Student: How does a minibinder hold a site where greasy side chains, exposed loop backbone and charges of both signs lie close together? The target is a putative phiE125 gp8 family phage protein from Jannaschia.

Target sequence: MVLRVLETEALADAALPVAQLATHMRLAEGYALVPGQEDRLRLRLRAAIATIERRLGLILIAREVVLTGPGGAARIAVPVGPNAVLVSVEQELGGVTSAITGGVLRLEDTLGPVLELPKAPPETAQLRVILQAGFANWDAVPAELAQAVLAWGEALDLGEDAPKAAERLIAPWRAARIGARV

Starting binder, 74 residues: YRFIEREVKEFEEIAKRLGSGSRDLKRALKNMRFYLDFLENSSGASEKVKELVIKNFEHERSMFIQAVEEILSQ

Computed backbone of the complex, before any changes:
């Protein structure tokens, strides 16, 4: 059984590396005071981050992730990393929502993170799992991934295709297969 | 802003003649276009904001010229 991502918390404006993209693009000091400039940079960063997160199965900047899937198993694959921390598990059965306690996330060598429940929920239940996942903040993002975000963000701003440099930077992370489940 | 628009068009032609030149060249030109678009559509903006945008445009013009000079020195 595999959970699927239903929803990922929206990134706050403050979490986005606007100044770092501005430096990458060599914008003048005071760039932020130009009307529309920060919104331009945020738009590009949101698109770049979302694209890289999708390609890697990772959450780059820590935030809540909601996953859903059917009951029937006590061990359930979790397609989300890094640093996943369980917040809650609920089941919906017959229109009634109830908490499942005692769940634990474990790392498995061949499957990545696994949610272990004390007992299998009914097969007809719909599970709702809330996790916190991602690197703590932009400064904690591995350098290769951070550079890929900035390169991709600028390429989007220039109307260019996926930059080869960004693809090279993320390739080893795709091969690691952590959180790469759908 | 006809003078600035003409200048950006000339720089666009220079960039075309230099081909797939440096990233610095493309970056500066894109930024100049962004500022020009603001100035052409800024009927409600204060004079102080327009002056700020023009200063940022001038910075990018310098960056464009520097990028051209670097290409031509190779």
């Amino acid at each position: 059984m595999v959970l699927r991502v239903l929803e990922t918390e929206a990134l706050a404006d403050a979490a986005l590396p606007v100044a770092q993209l501005a430096t990458h693009m060599r914008l003048a000091e005071g760039y932020a005071l130009v009307p529309g400039q920060e919104d331009r940079l945020r738009l590009r960063l949101r698109a770049a981050i979302a694209t890289i997160e999708r390609r890697l199965g990772l959450i780059l900047i820590a935030r809540e992730v909601v996953l859903t899937g059917p009951g029937g198993a006590a061990r359930i694959a979790v397609p989300v990393g890094p640093n996943a921390v369980l917040v809650s598990v609920e089941q919906e059965l017959g229109g009634v929502t109830s908490a499942i306690t005692g769940g634990v996330l474990r790392l498995e060598d061949t499957l990545g993170p696994v949610l272990e429940l004390p007992k299998a929920p009914p097969e007809t239940a719909q599970l709702r799992v809330i996790l916190q996942a991602g690197f703590a903040n932009w400064d904690a993002v591995p350098a290769e991934l951070a550079q890929a975000v900035l390169a991709w963000g600028e390429a989007l701003d220039l109307g260019e295709d996926a930059p080869k440099a960004a693809e090279r930077l993320i390739a080893p992370w795709r091969a690691a297969r952590i959180g790469a489940r759908v | 802003y006809r003078f600035i628009e003409r200048e950006v068009k000339e720089f666009e032609e220079i960039a075309k003649r230099l081909g797939s030149g440096s990233r610095d060249l493309k970056r500066a030109l894109k930024n100049m276009r962004f500022y020009l678009d603001f100035l052409e559509n800024s009927s409600g903006a204060s004079e102080k904001v327009k002056e700020l945008v023009i200063k940022n445009f001038e910075h990018e013009r310098s960056m464009f010229i520097q990028a051209v000079e670097e290409i031509l020195s190779q």

Tutor: It has to suit each kind of surface in its own place. Every structure here is a computed model of target and binder, and every binding outcome is predicted from those models rather than measured.

Student: Any binding penalty from p.Phe34Leu, in the binder's second helix?

Tutor: Yes, a large predicted penalty. Binder Phe34 rests against target Gln37 and Arg40. The leucine variant cannot be placed reliably, so its contacts are unknown. The starting design remains our reference, the best so far.

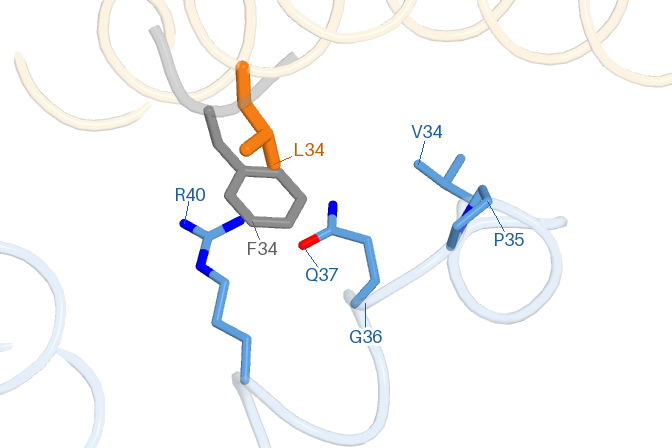
Binder p.Phe34Leu, with the old side chain gray, the new one orange, and target Val34, Pro35, Gly36, Gln37 and Arg40 blue. In every panel, a dashed line is a polar contact in that particular model; a bond that most other predictions lack is treated as absent in the text.

Student: Does p.Met63Phe, in the third helix, make a better or a worse binder?

Tutor: Neither; predicted binding stays comparable. Binder Met63 only grazes target Arg26, while phenylalanine packs against it. That extra contact brings no clear benefit, so methionine stays.

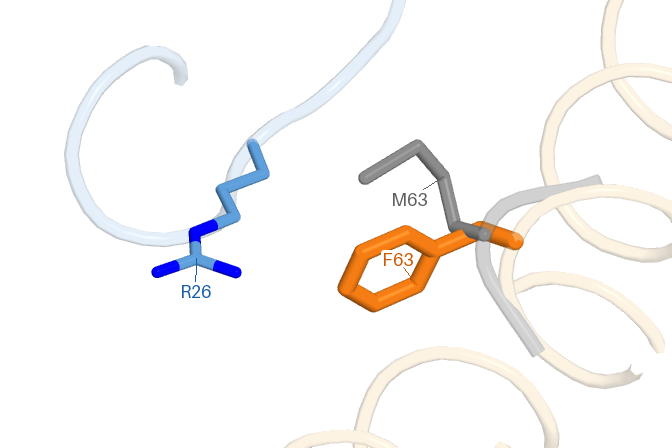
Binder p.Met63Phe beside target Arg26.

Student: What would you expect from p.Phe34Tyr?

Tutor: Expect weaker binding. Tyrosine keeps the ring that meets target Gln37 and Arg40 in the reference but adds a hydroxyl. That polar group may fit poorly, though the variant's placement is too uncertain to tell.

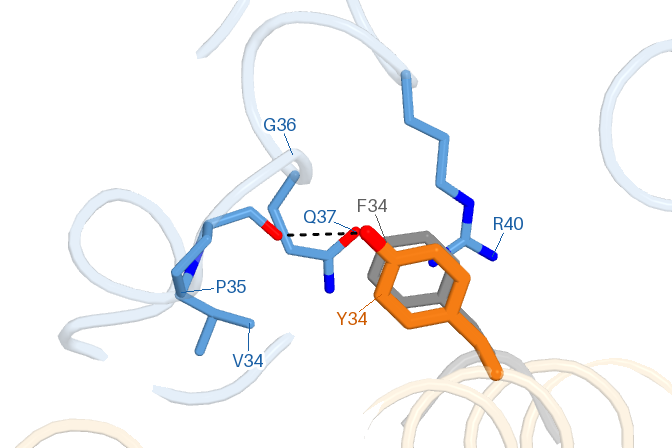
Binder p.Phe34Tyr near target Gly36, Gln37 and Arg40.

Student: Say we put p.Asn56His into the third helix. Gain, loss or no real change?

Tutor: A large predicted gain. Binder Asn56 hardly reaches target Ala28, Tyr31 and Val34. Histidine hydrogen-bonds to the backbone of target Glu29 and packs against target Val34, so its ring seems to supply both polar reach and packing surface. This variant becomes the reference.

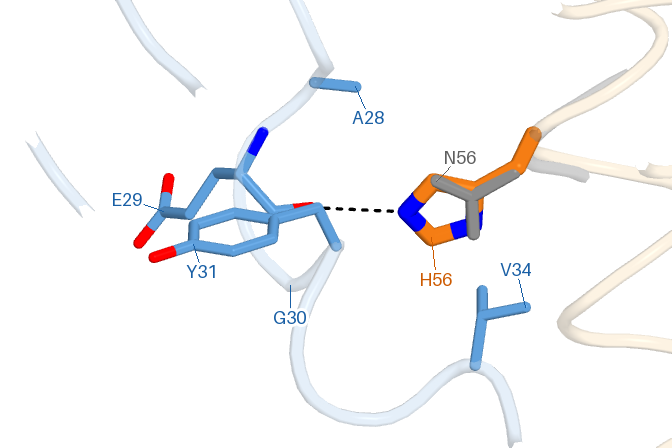
Binder p.Asn56His with target Ala28, Glu29, Gly30, Tyr31 and Val34.

Student: After p.Met63Arg, does binding go down?

Tutor: Yes, it is predicted to fall. Where methionine skims target Arg26, arginine packs against it and bonds to its backbone, and binder Arg27 gains packing on target Glu154. Bringing two positive side chains together may cost more than these contacts return.

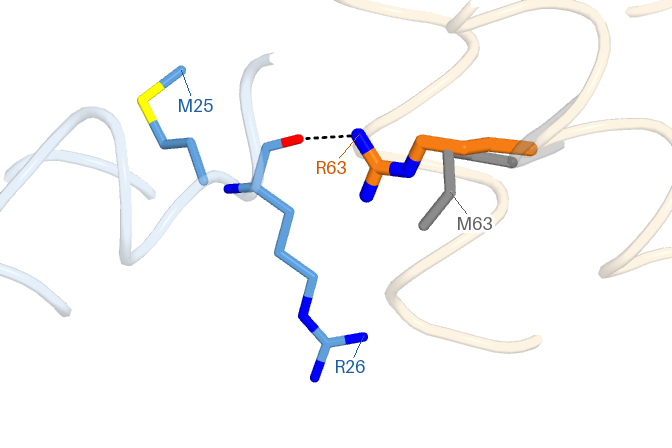
Binder p.Met63Arg beside target Met25 and Arg26.

Student: Any penalty from p.Phe34Leu now that the binder carries His56?

Tutor: Yes, a large one in the prediction. Leucine still meets target Arg40 but loses target Gln37. Elsewhere, binder Lys26 leaves target Leu158, while binder Arg23, Arg27 and Met63 gain contacts with target Glu154, Met25 and Arg26, respectively. These apparently cannot replace the broad aromatic face.

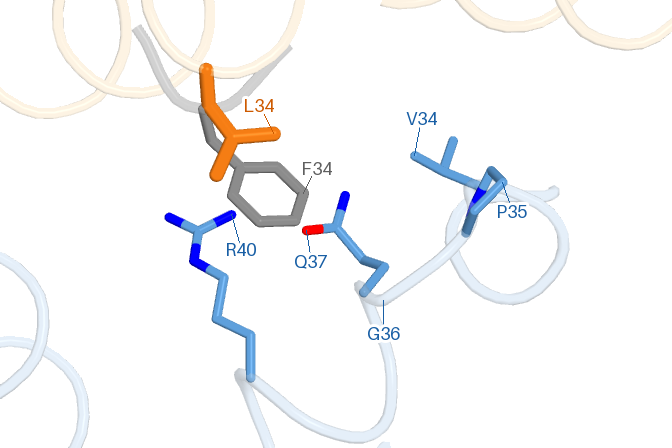
Binder p.Phe34Leu near target Gly36, Gln37 and Arg40.

Student: Is the binder better or worse with p.Glu60His, in the third helix?

Tutor: Better, by prediction. Binder Glu60 scarcely meets target Arg26 and Leu27, whereas histidine settles against that leucine, plausibly because a ring suits it better than a carboxylate. Binder Asn31 also gains a hydrogen bond to the backbone of target Met25, and binder Met63 packs against target Arg26. The reference now carries His56 and His60.

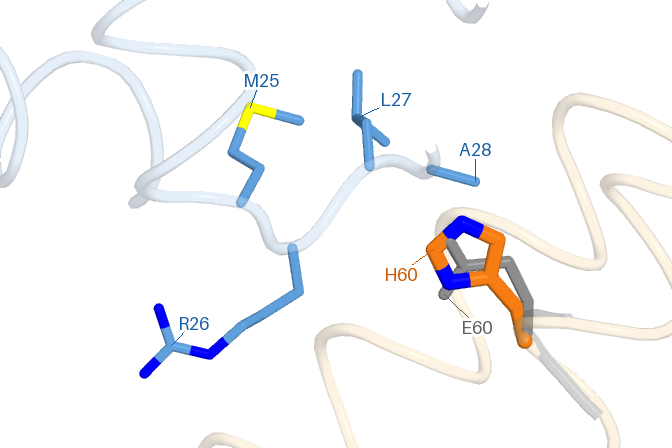
Binder p.Glu60His with target Met25, Arg26, Leu27 and Ala28.

Student: What should I expect if p.Phe34Asp is applied?

Tutor: Expect much weaker binding. Aspartate trades packing on target Gln37 and Arg40 for a salt bridge to that arginine, but lies near the like-charged target Asp157. Binder Lys30 and Tyr35 lose their hydrogen bonds, though the tyrosine now packs against target Gln37, and binder Val53 loses target Val34. The salt bridge probably cannot offset the repulsion and lost packing.

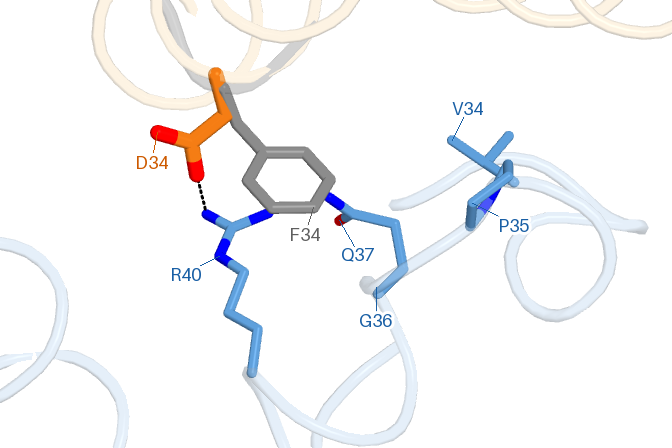
Binder p.Phe34Asp near target Val34, Gln37 and Arg40.

Student: Suppose we introduce p.His59Gln in the third helix. Gain, loss or no change?

Tutor: A predicted loss. Binder His59 bonds to the backbone of target Arg26 and leans on target Ala28. Glutamine loses the bond and only brushes the alanine. Binder His56 and Met63 also lose packing, suggesting that His59 helps seat this helix.

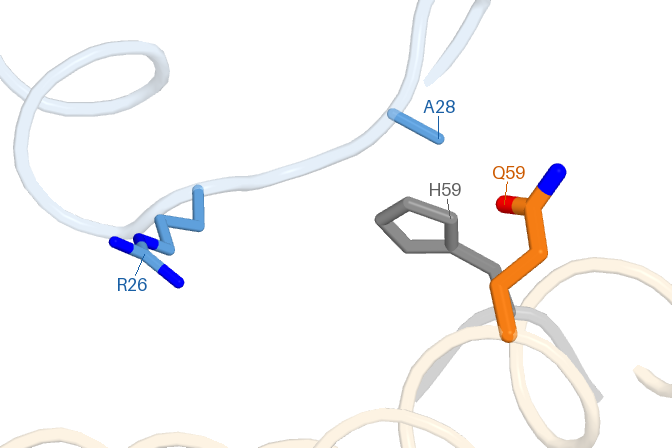
Binder p.His59Gln beside target Arg26 and Ala28.

Student: Does binding drop after p.Lys26Tyr, in the second helix?

Tutor: Yes, modelled binding drops. In the reference, binder Lys26 lies against target Leu158 and forms a salt bridge with target Glu160. Tyrosine has no charge to pair and hardly touches the leucine, which likely explains the loss.

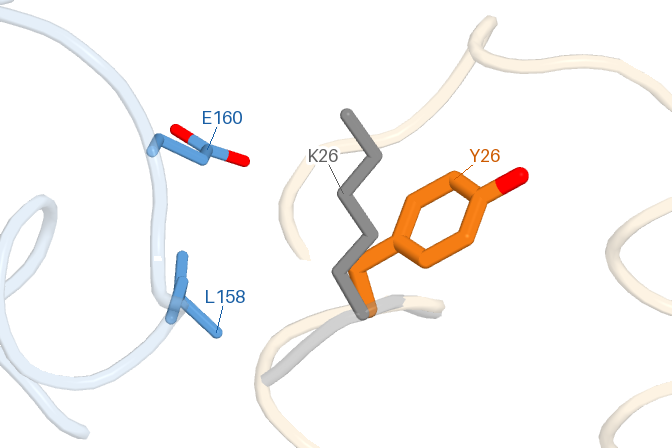
Binder p.Lys26Tyr with target Leu158 and Glu160.

Student: Is there a binding penalty from p.His59Lys?

Tutor: Yes, a predicted penalty. Lysine keeps the packing on target Ala28 but loses the backbone bond to target Arg26, and binder His56 comes off target Val34. Together with the glutamine variant, this suggests that flexible polar chains miss the bonding geometry of histidine.

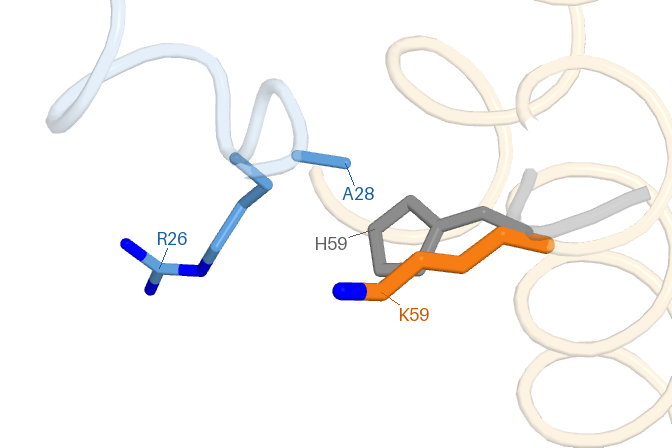
Binder p.His59Lys beside target Arg26 and Ala28.

Student: Would p.Val53Ala, in the third helix, give a better or a worse binder?

Tutor: A better one, as modelled. Binder Val53 presses on target Val34, which alanine barely reaches. Binder Phe38 now meets that valine, and binder Phe34 adds target Gly36. Binder His56 gives up the valine and recovers its backbone bond to target Glu29, which the reference model lacks. A smaller side chain may let its neighbours settle. Ala53 joins both new histidines in the reference.

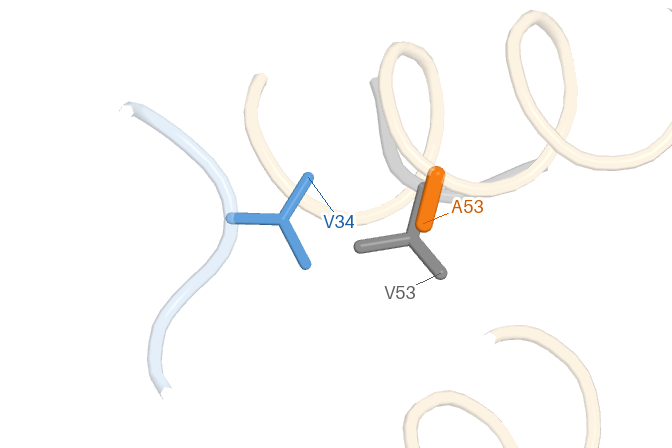
Binder p.Val53Ala beside target Val34.

Student: What would you expect with p.Tyr35Phe, in the second helix?

Tutor: Expect weaker binding. Binder Tyr35 packs against target Val34 and hydrogen-bonds to target Gln37. Phenylalanine touches both, plus target Leu27, but cannot make that bond. Binder Ala53 and His56 gain packing, while His56 loses its bond to target Glu29. The hydrogen bonds appear to be worth more than the added packing.

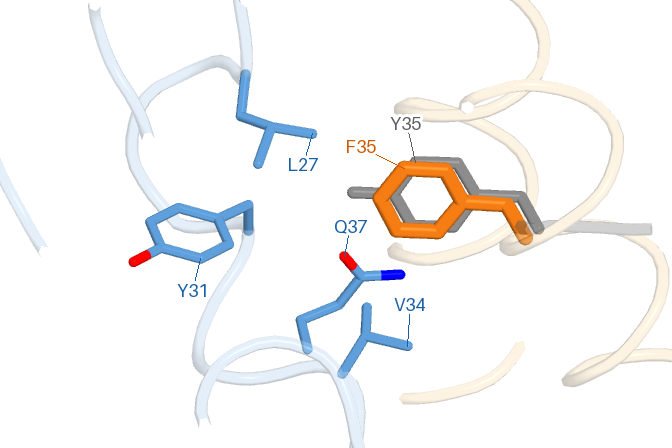
Binder p.Tyr35Phe with target Leu27, Tyr31, Val34 and Gln37.

Student: Say the substitution is p.His60Tyr. Gain, loss or no real change?

Tutor: A large computed loss. Tyrosine exchanges packing on target Leu27 for a hydrogen bond to the backbone of target Ala28. Binder Arg27 and Asn31 lose contacts with target Met25, and binder Val49 leaves target Pro35. The longer side chain may shift the wider interface.

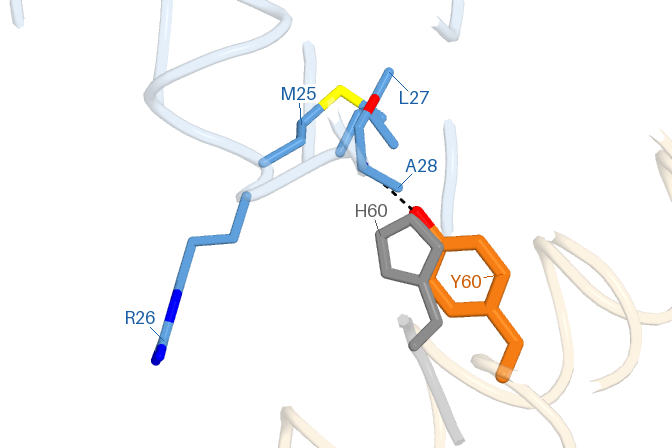
Binder p.His60Tyr with target Met25, Arg26, Leu27 and Ala28.

Student: With p.Phe34Leu on the present reference, does binding go down?

Tutor: Yes, sharply in the prediction. Binder Phe34 spans target Gly36, Gln37 and Arg40, and leucine keeps only the arginine. Binder Asn31 and Tyr35 lose hydrogen bonds, and binder Leu52 loses target Val34. New contacts from binder Tyr35 and His56 do not seem to compensate.

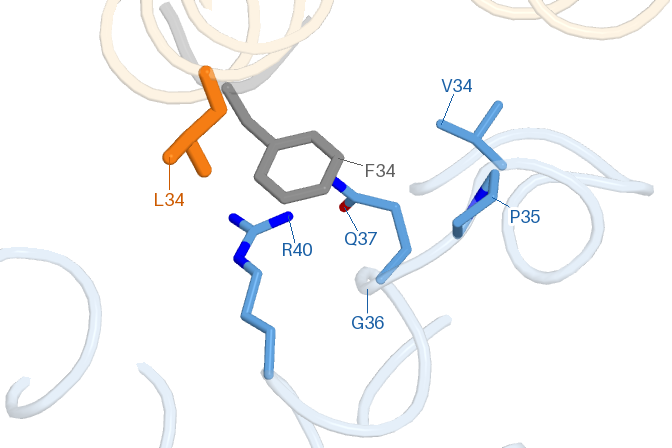
Binder p.Phe34Leu near target Val34, Gly36, Gln37 and Arg40.

Student: Any penalty from p.Arg23Lys, in the second helix?

Tutor: None predicted, and no bonus either. Both side chains lie against target Leu158 and form a salt bridge with target Glu160, so either long, positive residue seems to serve. The reference keeps arginine.

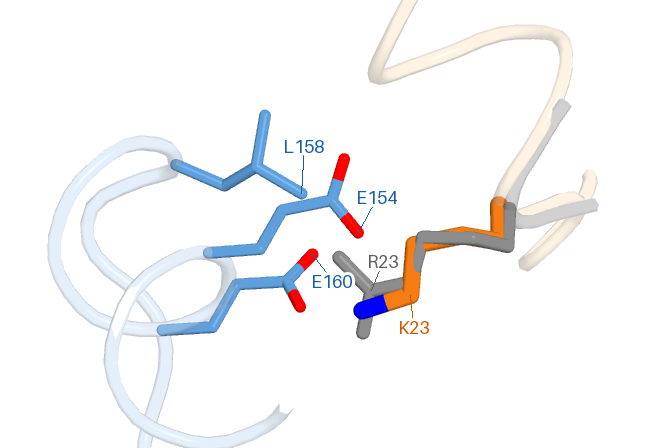
Binder p.Arg23Lys with target Glu154, Leu158 and Glu160.

Student: Does p.Arg27Glu, also in the second helix, leave the binder better or worse?

Tutor: Far worse, by prediction. Binder Arg27 bonds to the backbone of target His24, packs against target Met25 and Arg26 despite the latter's like charge, and forms a salt bridge with target Glu154. Glutamate keeps only the methionine contact and puts negative charge beside target Glu154, probably turning attraction into repulsion. Binder Arg23 gains some packing there, but the reference stands.

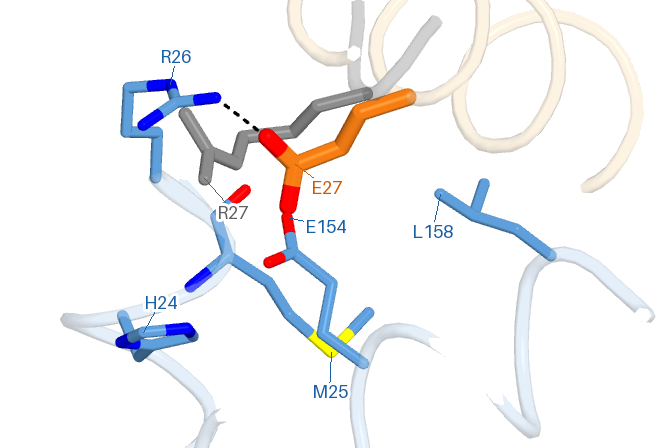
Binder p.Arg27Glu with target His24, Met25, Arg26, Glu154 and Leu158.

Student: Which design comes out best overall?

Tutor: The one carrying p.Val53Ala, p.Asn56His and p.Glu60His. Its predicted binding is far better than that of the starting design, and its interface is modelled with confidence.

Final binder: YRFIEREVKEFEEIAKRLGSGSRDLKRALKNMRFYLDFLENSSGASEKVKELAIKHFEHHRSMFIQAVEEILSQ

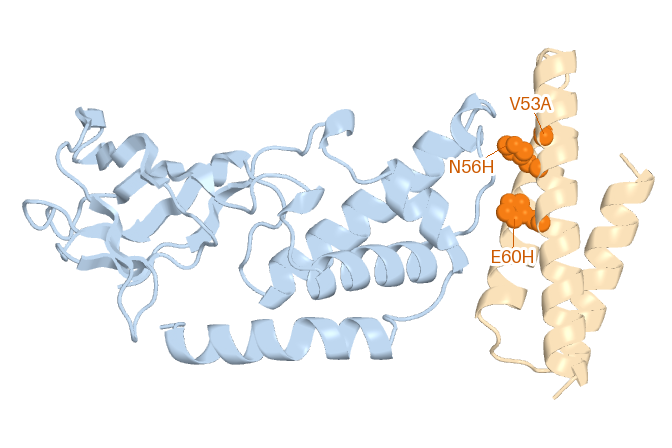
The whole final complex, with the target pale blue, the binder pale orange and the side chains that differ from the start as orange spheres.

Student: So what does this target want from a binder?

Tutor: On the binder's second helix, the predictions favor long, positive side chains at 23, 26 and 27, facing target Glu154, Leu158 and Glu160. They favor phenylalanine at binder position 34, spread across target Gly36, Gln37 and Arg40, and a hydrogen-bonding tyrosine at binder position 35.

On the third helix, they favor histidines at 56 and 59 to bond with the target's loop backbone, histidine at 60 against target Leu27, and a small alanine at 53. Binder Lys30, Asn31, Phe38, Val49 and Leu52 also make contacts, though no substitution tests them.

The predictions disfavor leucine, tyrosine or aspartate at binder position 34, tyrosine at 26 or 60, glutamate at 27, losing the hydroxyl at 35, glutamine or lysine at 59, and arginine at 63. A new contact seems unlikely to help when it brings like charges together or costs the packing and hydrogen bonds that carry the interface.